Side-chain edits in a nanobody modelled against the archaeal UPF0201 protein A3K60_05260

Target sequence: MLIVRLSARCYPTESKDKVEKAIRSIFPNVKFEGDDPIHGTSSSIEMFSELLKRQRIRNAARAVLRRGTINRTTVFKLNKQVAAVGKISFSQESHALGDIEVAFESDDIDALIESVAPDTRRIDAS

Starting nanobody (VHH) sequence: EVQLVESGGGVVQPGGSLRLSCVASRIGFIIFDMAWYRQTPGNQRDWLATIMLLGSTDYADSVKGRFTVSRDNAKNTVYLQMNSLRPEDTALYYCRDDWNRYWGQGTLVTVSS

Structure prediction before any mutation:
């Protein structure tokens, strides 16, 4: 079973609708709660997986997802501004308007990571 | 189901410090957003601070600069470092899992000369 949970700050200078739209570009079926932080839940990573393929970043994503693994969960950040244009960029540093904080919870986290971000160093790195 | 246990409360003089801990009981799942609240008798619980999964924080004006929230996700633990304590900080302190809406039982902090 897969559960996606995410949070994002919505600062007074930001539009909640724009932050939600950015998140939906990566997780289209997300259900939102709250205003600041905005909380989201989803059971689907299909668009996330598709974007990793289109952007040819599956090998980089593999490293990030492996690094963020704690037990049955992997945690990572997505760049909020890049998400606003419908793309994935993994963040390592905090930004002034924050990032999208994401957790994937799975009964088999290793299998999940292999399915979305297989080792493609010979394919994606070209 | 998540069970939250606070600890670290006690009696301290004005100007002193305490560190509170909040441990979540469910191993294998990460606690997302956690918050600290406090309550005096006859009053509602006052929000103090929130910490998001990856360390982003927010504080009530009344404690900003004196209290610091932090977390250790490997231990499912959130901390509240309280410095420069004042008598008005005397309260029952609660942690809350804001995502699942669970409360801990509370730990008492008394600031008294």
């Amino acid at each position: 079973m897969l559960i996606v949970r995410l949070s994002a700050r919505c600062y007074p200078t930001e539009s909640k609708d724009k932050v939600e739209k950015a998140i939906r570009s990566i997780f289209p079926n997300v259900k939102f709660e709250g205003d600041d932080p905005i909380h989201g839940t989803s059971s689907s990573i299909e668009m996330f997986s598709e974007l990793l393929k289109r952007q040819r970043i599956r090998n980089a994503a593999r490293a990030v997802l492996r690094r963020g693994t704690i037990n049955r969960t992997t945690v990572f950040k997505l760049n909020k501004q890049v998400a606003a244009v419908g793309k994935i960029s993994f963040s390592q540093e905090s930004h002034a308007l924050g990032d999208i904080e994401v957790a994937f919870e799975s009964d088999d986290i290793d299998a999940l990571i292999e399915s979305v971000a297989p080792d493609t160093r010979r394919i994606d790195a070209s | 189901e998540v069970q939250l246990v606070e600890s670290g409360g006690g009696v301290v003089q004005p100007g002193g410090s305490l560190r509170l801990s909040c441990v979540a009981s469910r191993i294998g799942f990460i606690i997302f957003d956690m918050a600290w609240y406090r309550q005096t008798p006859g009053n509602q619980r006052d929000w103090l601070a929130t910490i998001m999964l990856l360390g982003s924080t927010d504080y009530a004006d009344s404690v900003k600069g004196r209290f610091t929230v932090s977390r250790d996700n490997a231990k499912n633990t959130v901390y509240l470092q309280m410095n420069s304590l004042r008598p008005e900080d005397t309260a029952l302190y609660y942690c809350r899992d804001d995502w699942n809406r669970y409360w801990g039982q509370g730990t008492l902090v008394t600031v008294s000369s």

The site lay on the target's β-strands and neighbouring loops, with residues numbered sequentially along each chain rather than by an antibody scheme. From the binder's CDR1, Phe29 rested on target Glu105, Ile30 on Ile70 and Thr73, and Phe32 on Arg5, Leu6, Ser7 and Ala103, while Asp33 hydrogen-bonded to Ser7 and His39. CDR2 covered target Ser7 to Arg9, Val75 to Lys77 and Glu101, and CDR3 lay near target Glu33, His39 and Gly40.

All structures and binding effects described here came from prediction, and none was measured in a laboratory. Each step made one edit in the binder and was compared with the baseline, the best design up to that point.

Step 1. M52V greatly reduced predicted binding and was dropped. Binder Met52, in CDR2, had packed against target Ser7, Ala8, Arg9, Pro37 and Glu101, whereas the valine variant could not be placed reliably on the target. Valine is also hydrophobic, but it is short and branches next to the backbone, so it probably could not span the surface covered by the long, flexible methionine.

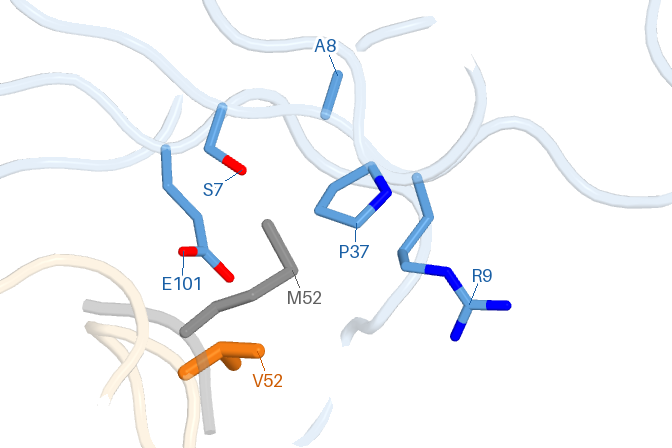
M52V near target Ser7, Ala8, Arg9, Pro37 and Glu101, with the old side chain in gray, the new one in orange and target residues in blue. Throughout, dashed lines are the polar contacts of just the one model drawn; the description keeps to bonds found in a majority of the models.

Step 2. L53I strengthened the modelled interaction and entered the baseline. Binder Leu53, in CDR2, had packed on target Val75 and made a backbone hydrogen bond to Glu101; isoleucine kept only the packing. Elsewhere, binder Gly28 gained a backbone-to-backbone hydrogen bond with target Arg72, and binder Ser56 bonded to target Glu101, although binder Asp58 came close to the like-charged target Asp36. The benefit may have come from a small reseating of the loops around the differently branched side chain.

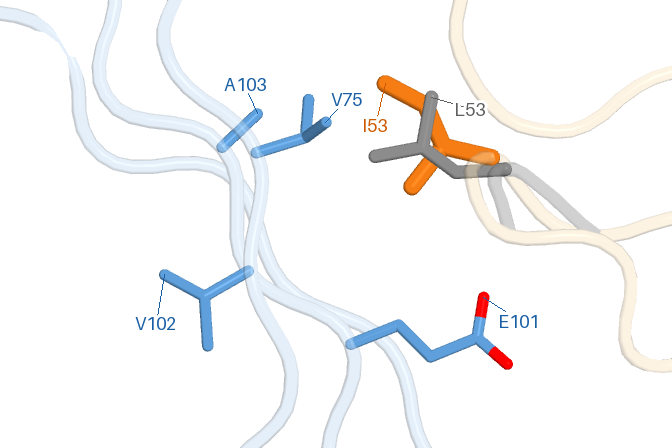
L53I beside target Val75, Glu101, Val102 and Ala103.

Step 3. M52D was strongly disfavored by the calculation and was discarded. Methionine's packing on target Ser7, Ala8, Arg9 and Glu101 gave way to a complex with no dependable arrangement. Aspartate might in principle pair with target Arg9, but it also brings a negative charge toward Glu101. Like valine, it is shorter than methionine, which suggested that nonpolar reach mattered here.

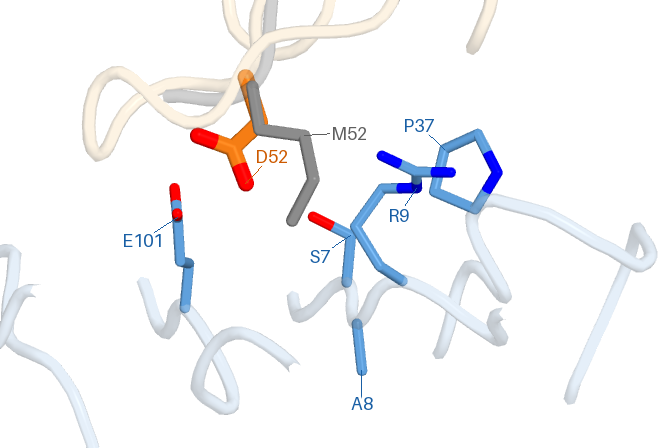
M52D among target Ser7, Ala8, Arg9, Pro37 and Glu101.

Step 4. S56T outperformed the baseline in silico and was carried forward with L53I. Binder Ser56, in CDR2, had hydrogen-bonded to target Glu101. Threonine preserved this bond and also packed on target Arg9, while binder Trp99 picked up a contact with target Thr41. Threonine adds a methyl group without giving up the hydroxyl, and that extra carbon plausibly suited the aliphatic stem of the arginine.

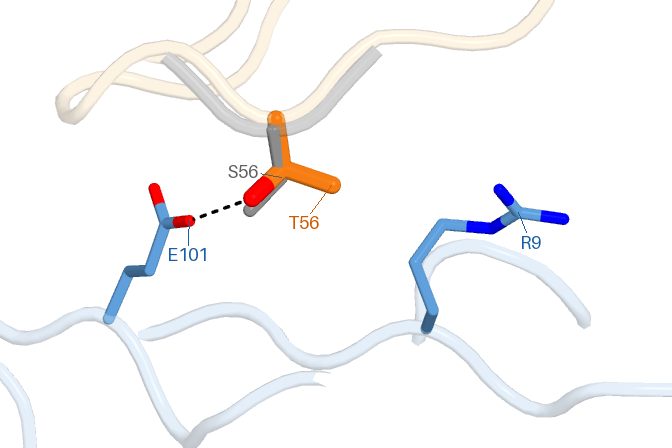
S56T with target Arg9 and Glu101.

Step 5. L54P made the modelled interaction far weaker and was not kept. Binder Leu54, in CDR2, had packed against target Val75, Phe76, Lys77 and Glu101, and its backbone had hydrogen-bonded to Glu101. With proline, no trustworthy binding mode emerged. Its ring lacks leucine's reach, restricts the loop and removes the backbone NH, and any of these could have contributed.

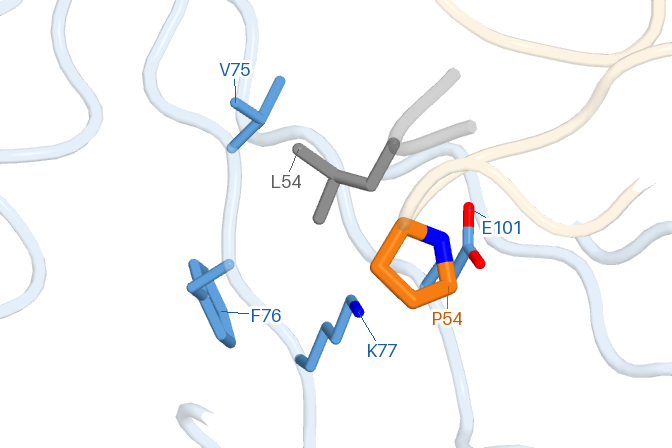
L54P next to target Val75, Phe76, Lys77 and Glu101.

Step 6. I30L left predicted binding essentially unchanged, so the baseline kept isoleucine. Both side chains packed from CDR1 onto target Ile70 and Thr73, although the leucine variant lacked the backbone hydrogen bond to Thr73. This patch appeared to accept either branching pattern in a hydrophobic residue of this size.

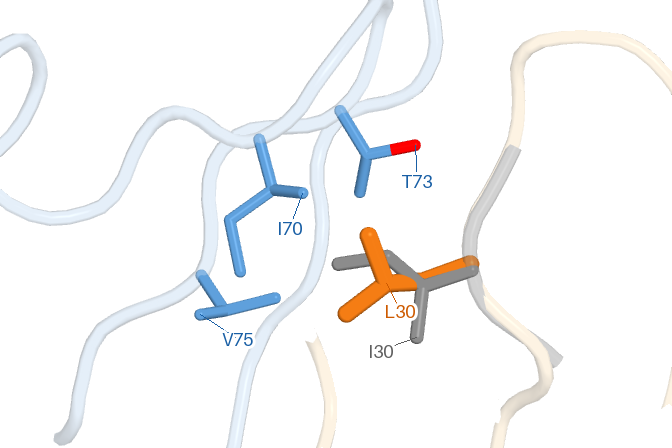
I30L alongside target Ile70, Thr73 and Val75.

Step 7. L54Q underperformed the baseline by a wide margin in silico and was set aside. Leucine's contacts with target Val75 to Lys77 and Glu101 were replaced by an uncertain placement of the whole binder. Glutamine is similar in size and retains a backbone NH, so proline's backbone peculiarities could not explain both results. A polar amide was probably a poor substitute for leucine's hydrocarbon tip.

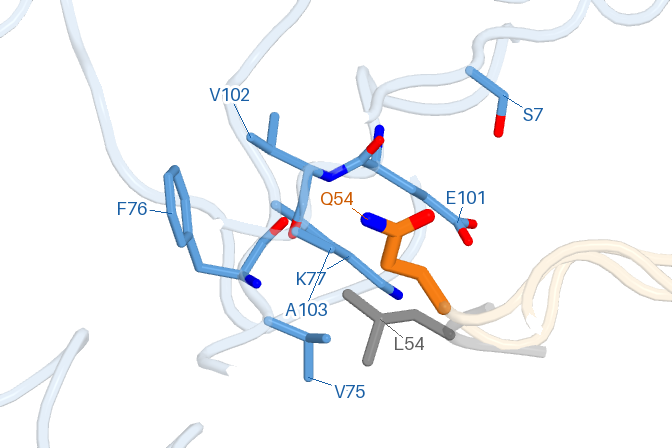
L54Q with target Ser7, Val75 to Lys77 and Glu101 to Ala103.

Step 8. L54Y sharply reduced predicted binding, and leucine stayed. Once more the model found no convincing complex. Tyrosine offers ample nonpolar surface, but as a long, flat ring ending in a hydroxyl. The space that leucine occupied between target Val75, Lys77 and Glu101 therefore seemed to select for shape as well as hydrophobicity.

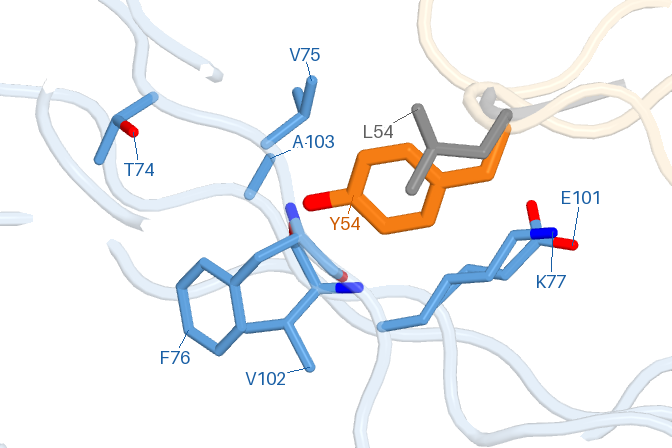
L54Y with target Thr74 to Lys77 and Glu101 to Ala103.

Step 9. D33R was heavily disfavored by the calculation and went no further. Binder Asp33, in CDR1, had hydrogen-bonded to target Ser7 and His39 and packed against the histidine; the arginine variant had no well-defined position on the target. The edit both reversed the charge and greatly lengthened the side chain. Crowding was a likely cause, although the two effects could not be separated.

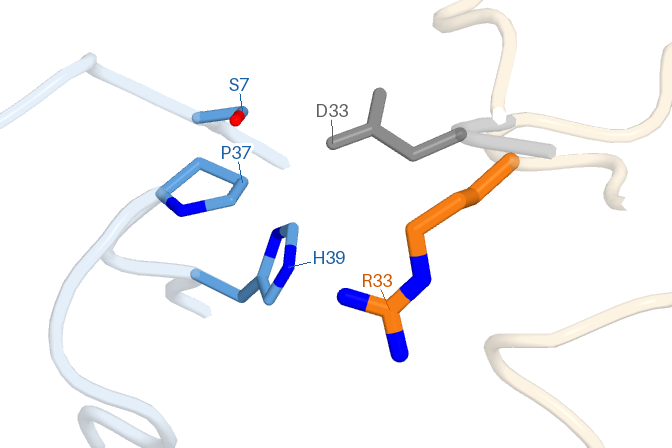
D33R near target Ser7, Pro37 and His39.

Step 10. F29Y weakened the modelled interaction and was not adopted. Binder Phe29, in CDR1, had packed on target Arg72 and Glu105, whereas tyrosine held no persistent contact. Nearby, binder Arg26 lost its salt bridge to target Glu105, along with an unfavorable approach to Arg5, and binder Ile27 lost its backbone hydrogen bond to target Arg72. A new backbone bond from binder Thr57 to target Arg9 did not compensate. The added hydroxyl may have displaced the ring and loosened this part of CDR1.

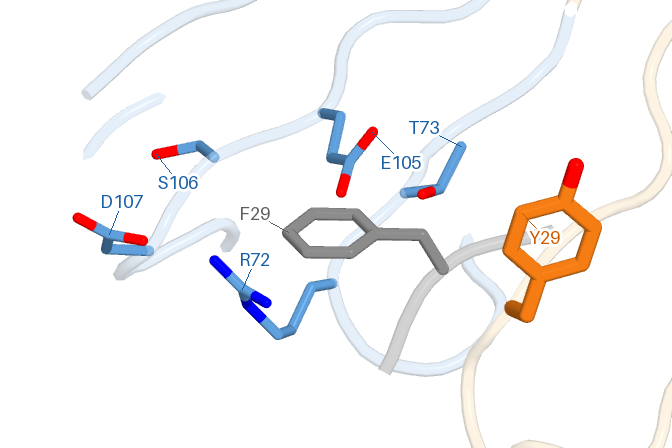
F29Y beside target Arg72, Thr73, Glu105, Ser106 and Asp107.

Step 11. N100V made no appreciable difference to predicted binding and was not carried forward. Neither asparagine nor valine at this CDR3 position stayed in touch with the target, so the added hydrophobicity apparently had nothing to act on. The backbone bond from binder Ile27 to target Arg72 vanished here too, suggesting that its loss alone had not caused the decline in step 10.

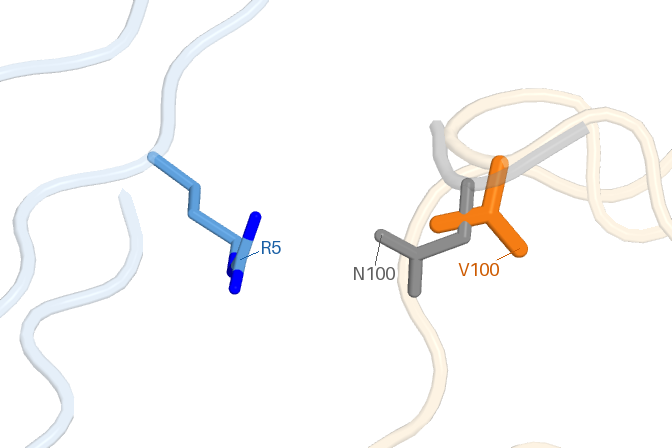
N100V with target Arg5.

Step 12. W99D left the modelled interaction much weaker and was dropped. Binder Trp99, in CDR3, had spread across target Arg5, Leu6, His39, Gly40 and Thr41, and with aspartate the binder's placement became unreliable. A broad indole can lie flat on strand backbone, especially over a glycine. A small carboxylate presumably could not replace that coverage, even with the positively charged target Arg5 nearby.

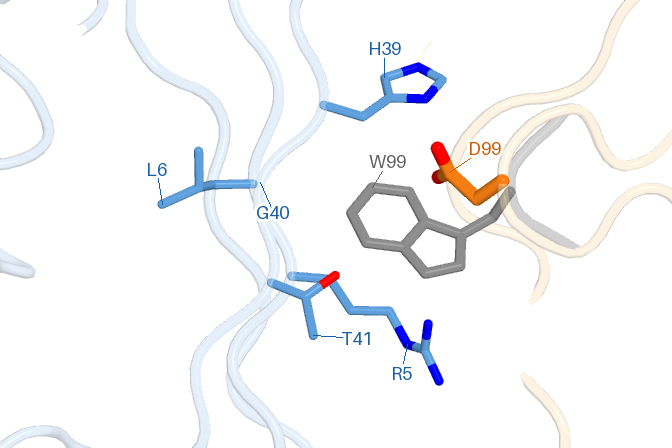
W99D near target Arg5, Leu6, His39, Gly40 and Thr41.

Step 13. L54G fell far short of the baseline in silico and was discarded. Glycine removed the side chain that had packed on target Val75 to Lys77 and Glu101, and no credible complex resulted. It could still have formed a backbone hydrogen bond, though it also makes a loop more flexible. Together with proline, glutamine and tyrosine, it pointed to a need for a nonpolar side chain of leucine's dimensions.

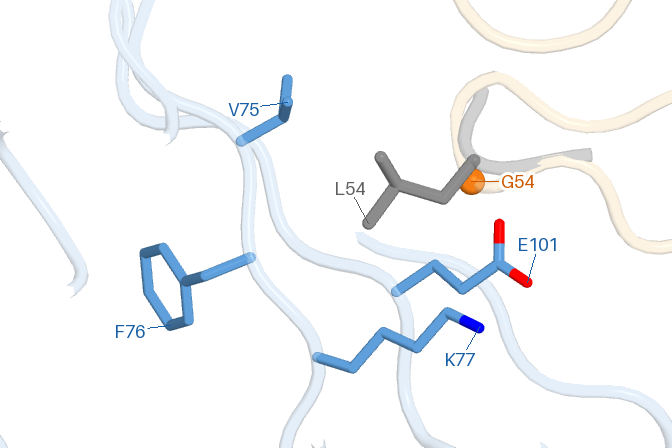
L54G next to target Val75, Phe76, Lys77 and Glu101.

Step 14. D33T was neither favored nor disfavored by the calculation, and aspartate remained. Threonine still packed on target His39 but lost the hydrogen bonds to Ser7 and His39, while binder Thr57 gained a backbone bond to target Arg9. Aspartate's charge and bonds thus appeared dispensable, or at least replaceable. Arginine's effect in step 9 more likely reflected the bulk or positive charge it introduced.

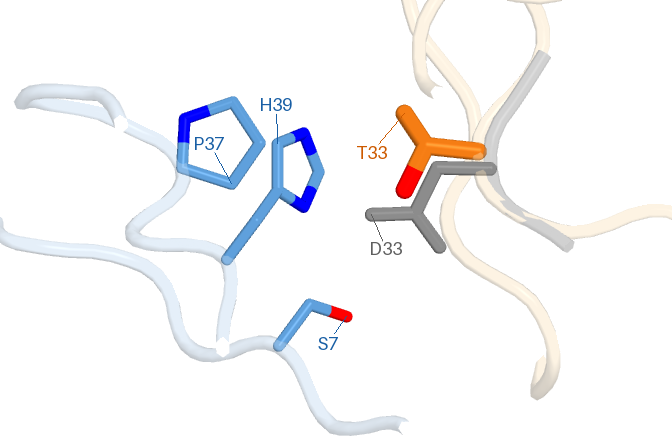
D33T near target Ser7, Pro37 and His39.

Step 15. R101S kept predicted binding about level and was not retained. Binder Arg101, in CDR3, had formed a salt bridge with target Glu33, and serine made no lasting contact. Packing of binder Asp33 on target His39 and of binder Trp99 on target Thr41 also lapsed. The bridge seemingly contributed little, as is common for charge pairs that water can readily solvate.

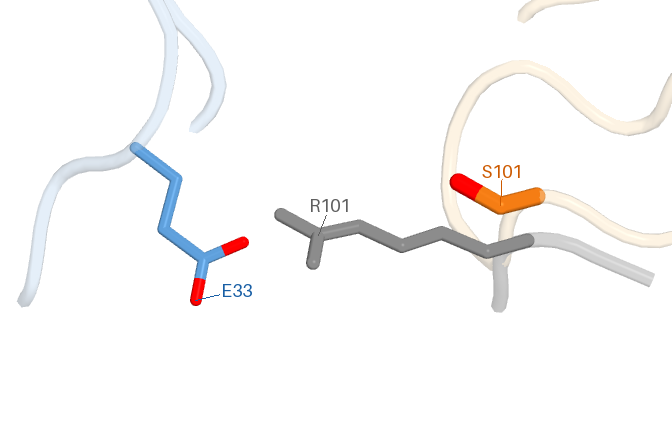
R101S with target Glu33.

Step 16. G55H performed much like the baseline in silico, so glycine stayed. Both residues at this CDR2 position only grazed target Glu101, and binder Trp99 again lost its contact with target Thr41 without evident cost. The histidine ring probably pointed into solvent, which would explain why this position accepted a change when its neighbour, Leu54, had not.

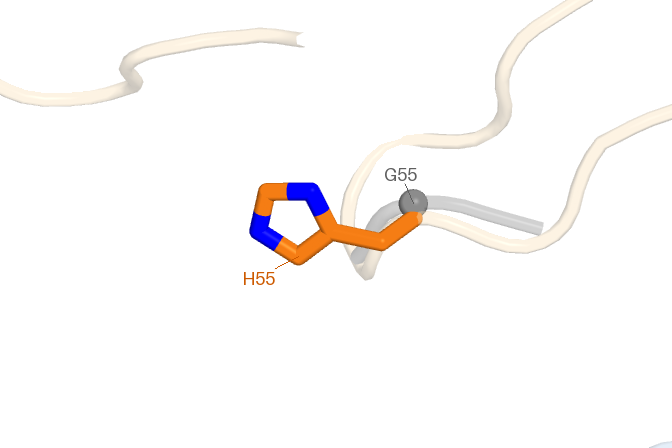
Close-up of G55H, with no target residue near enough to be drawn.

Step 17. D58Q improved predicted binding and joined the baseline. Binder Asp58, in CDR2, had packed on target Arg9 and formed a salt bridge with it, but also sat near the negatively charged target Asp36. Glutamine gave up the bridge, kept the packing on Arg9, and both packed on and hydrogen-bonded to Asp36. Turning a likely repulsion into a hydrogen bond appeared to be worth more than the lost ion pair.

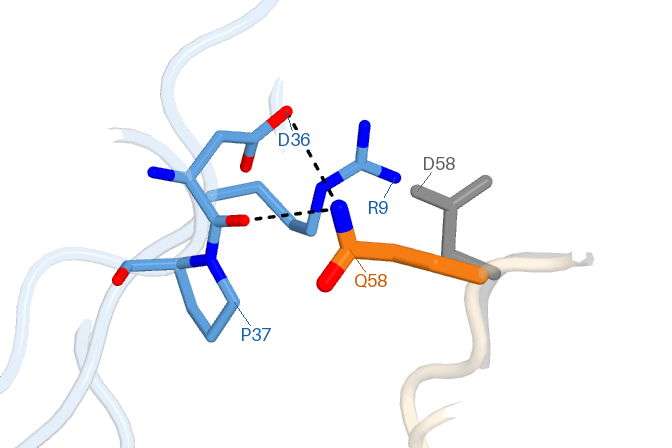
D58Q beside target Arg9, Asp36 and Pro37.

The best design overall was L53I/S56T/D58Q, with all three edits in CDR2. Its predicted binding was far better than that of the starting nanobody, although the modelled interface was only moderately confident.

Final nanobody sequence: EVQLVESGGGVVQPGGSLRLSCVASRIGFIIFDMAWYRQTPGNQRDWLATIMILGTTQYADSVKGRFTVSRDNAKNTVYLQMNSLRPEDTALYYCRDDWNRYWGQGTLVTVSS

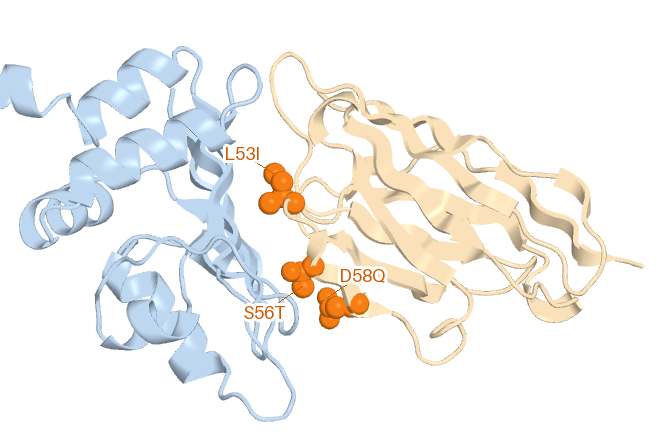
The whole final complex, with the target in pale blue, the binder in pale orange and side chains that differ from the start as orange spheres.

The predictions favored a binder that covered this target's strands with well-fitted hydrophobic side chains: a long, flexible Met52 over target Ser7 to Arg9, Leu54 against target Val75 to Lys77 and Glu101, and a broad Trp99 over target His39 and Gly40. Binder Phe29 was preferred to tyrosine against target Arg72 and Glu105, and binder Phe32 also packed on the strands but was never varied. Around these, the calculation favored isoleucine at binder position 53 against target Val75, threonine at 56 to engage both target Glu101 and Arg9, and a neutral amide at 58 between target Arg9 and Asp36.

Binder position 30 accepted isoleucine or leucine, position 33 accepted a small polar residue, and positions 55, 100 and 101 were indifferent to the one edit tried at each. The changes to avoid, on these predictions, were short or acidic replacements for binder Met52 and Trp99, altered shape or polarity at Leu54, a hydroxyl on Phe29, a long basic side chain at position 33, and a negative charge beside target Asp36.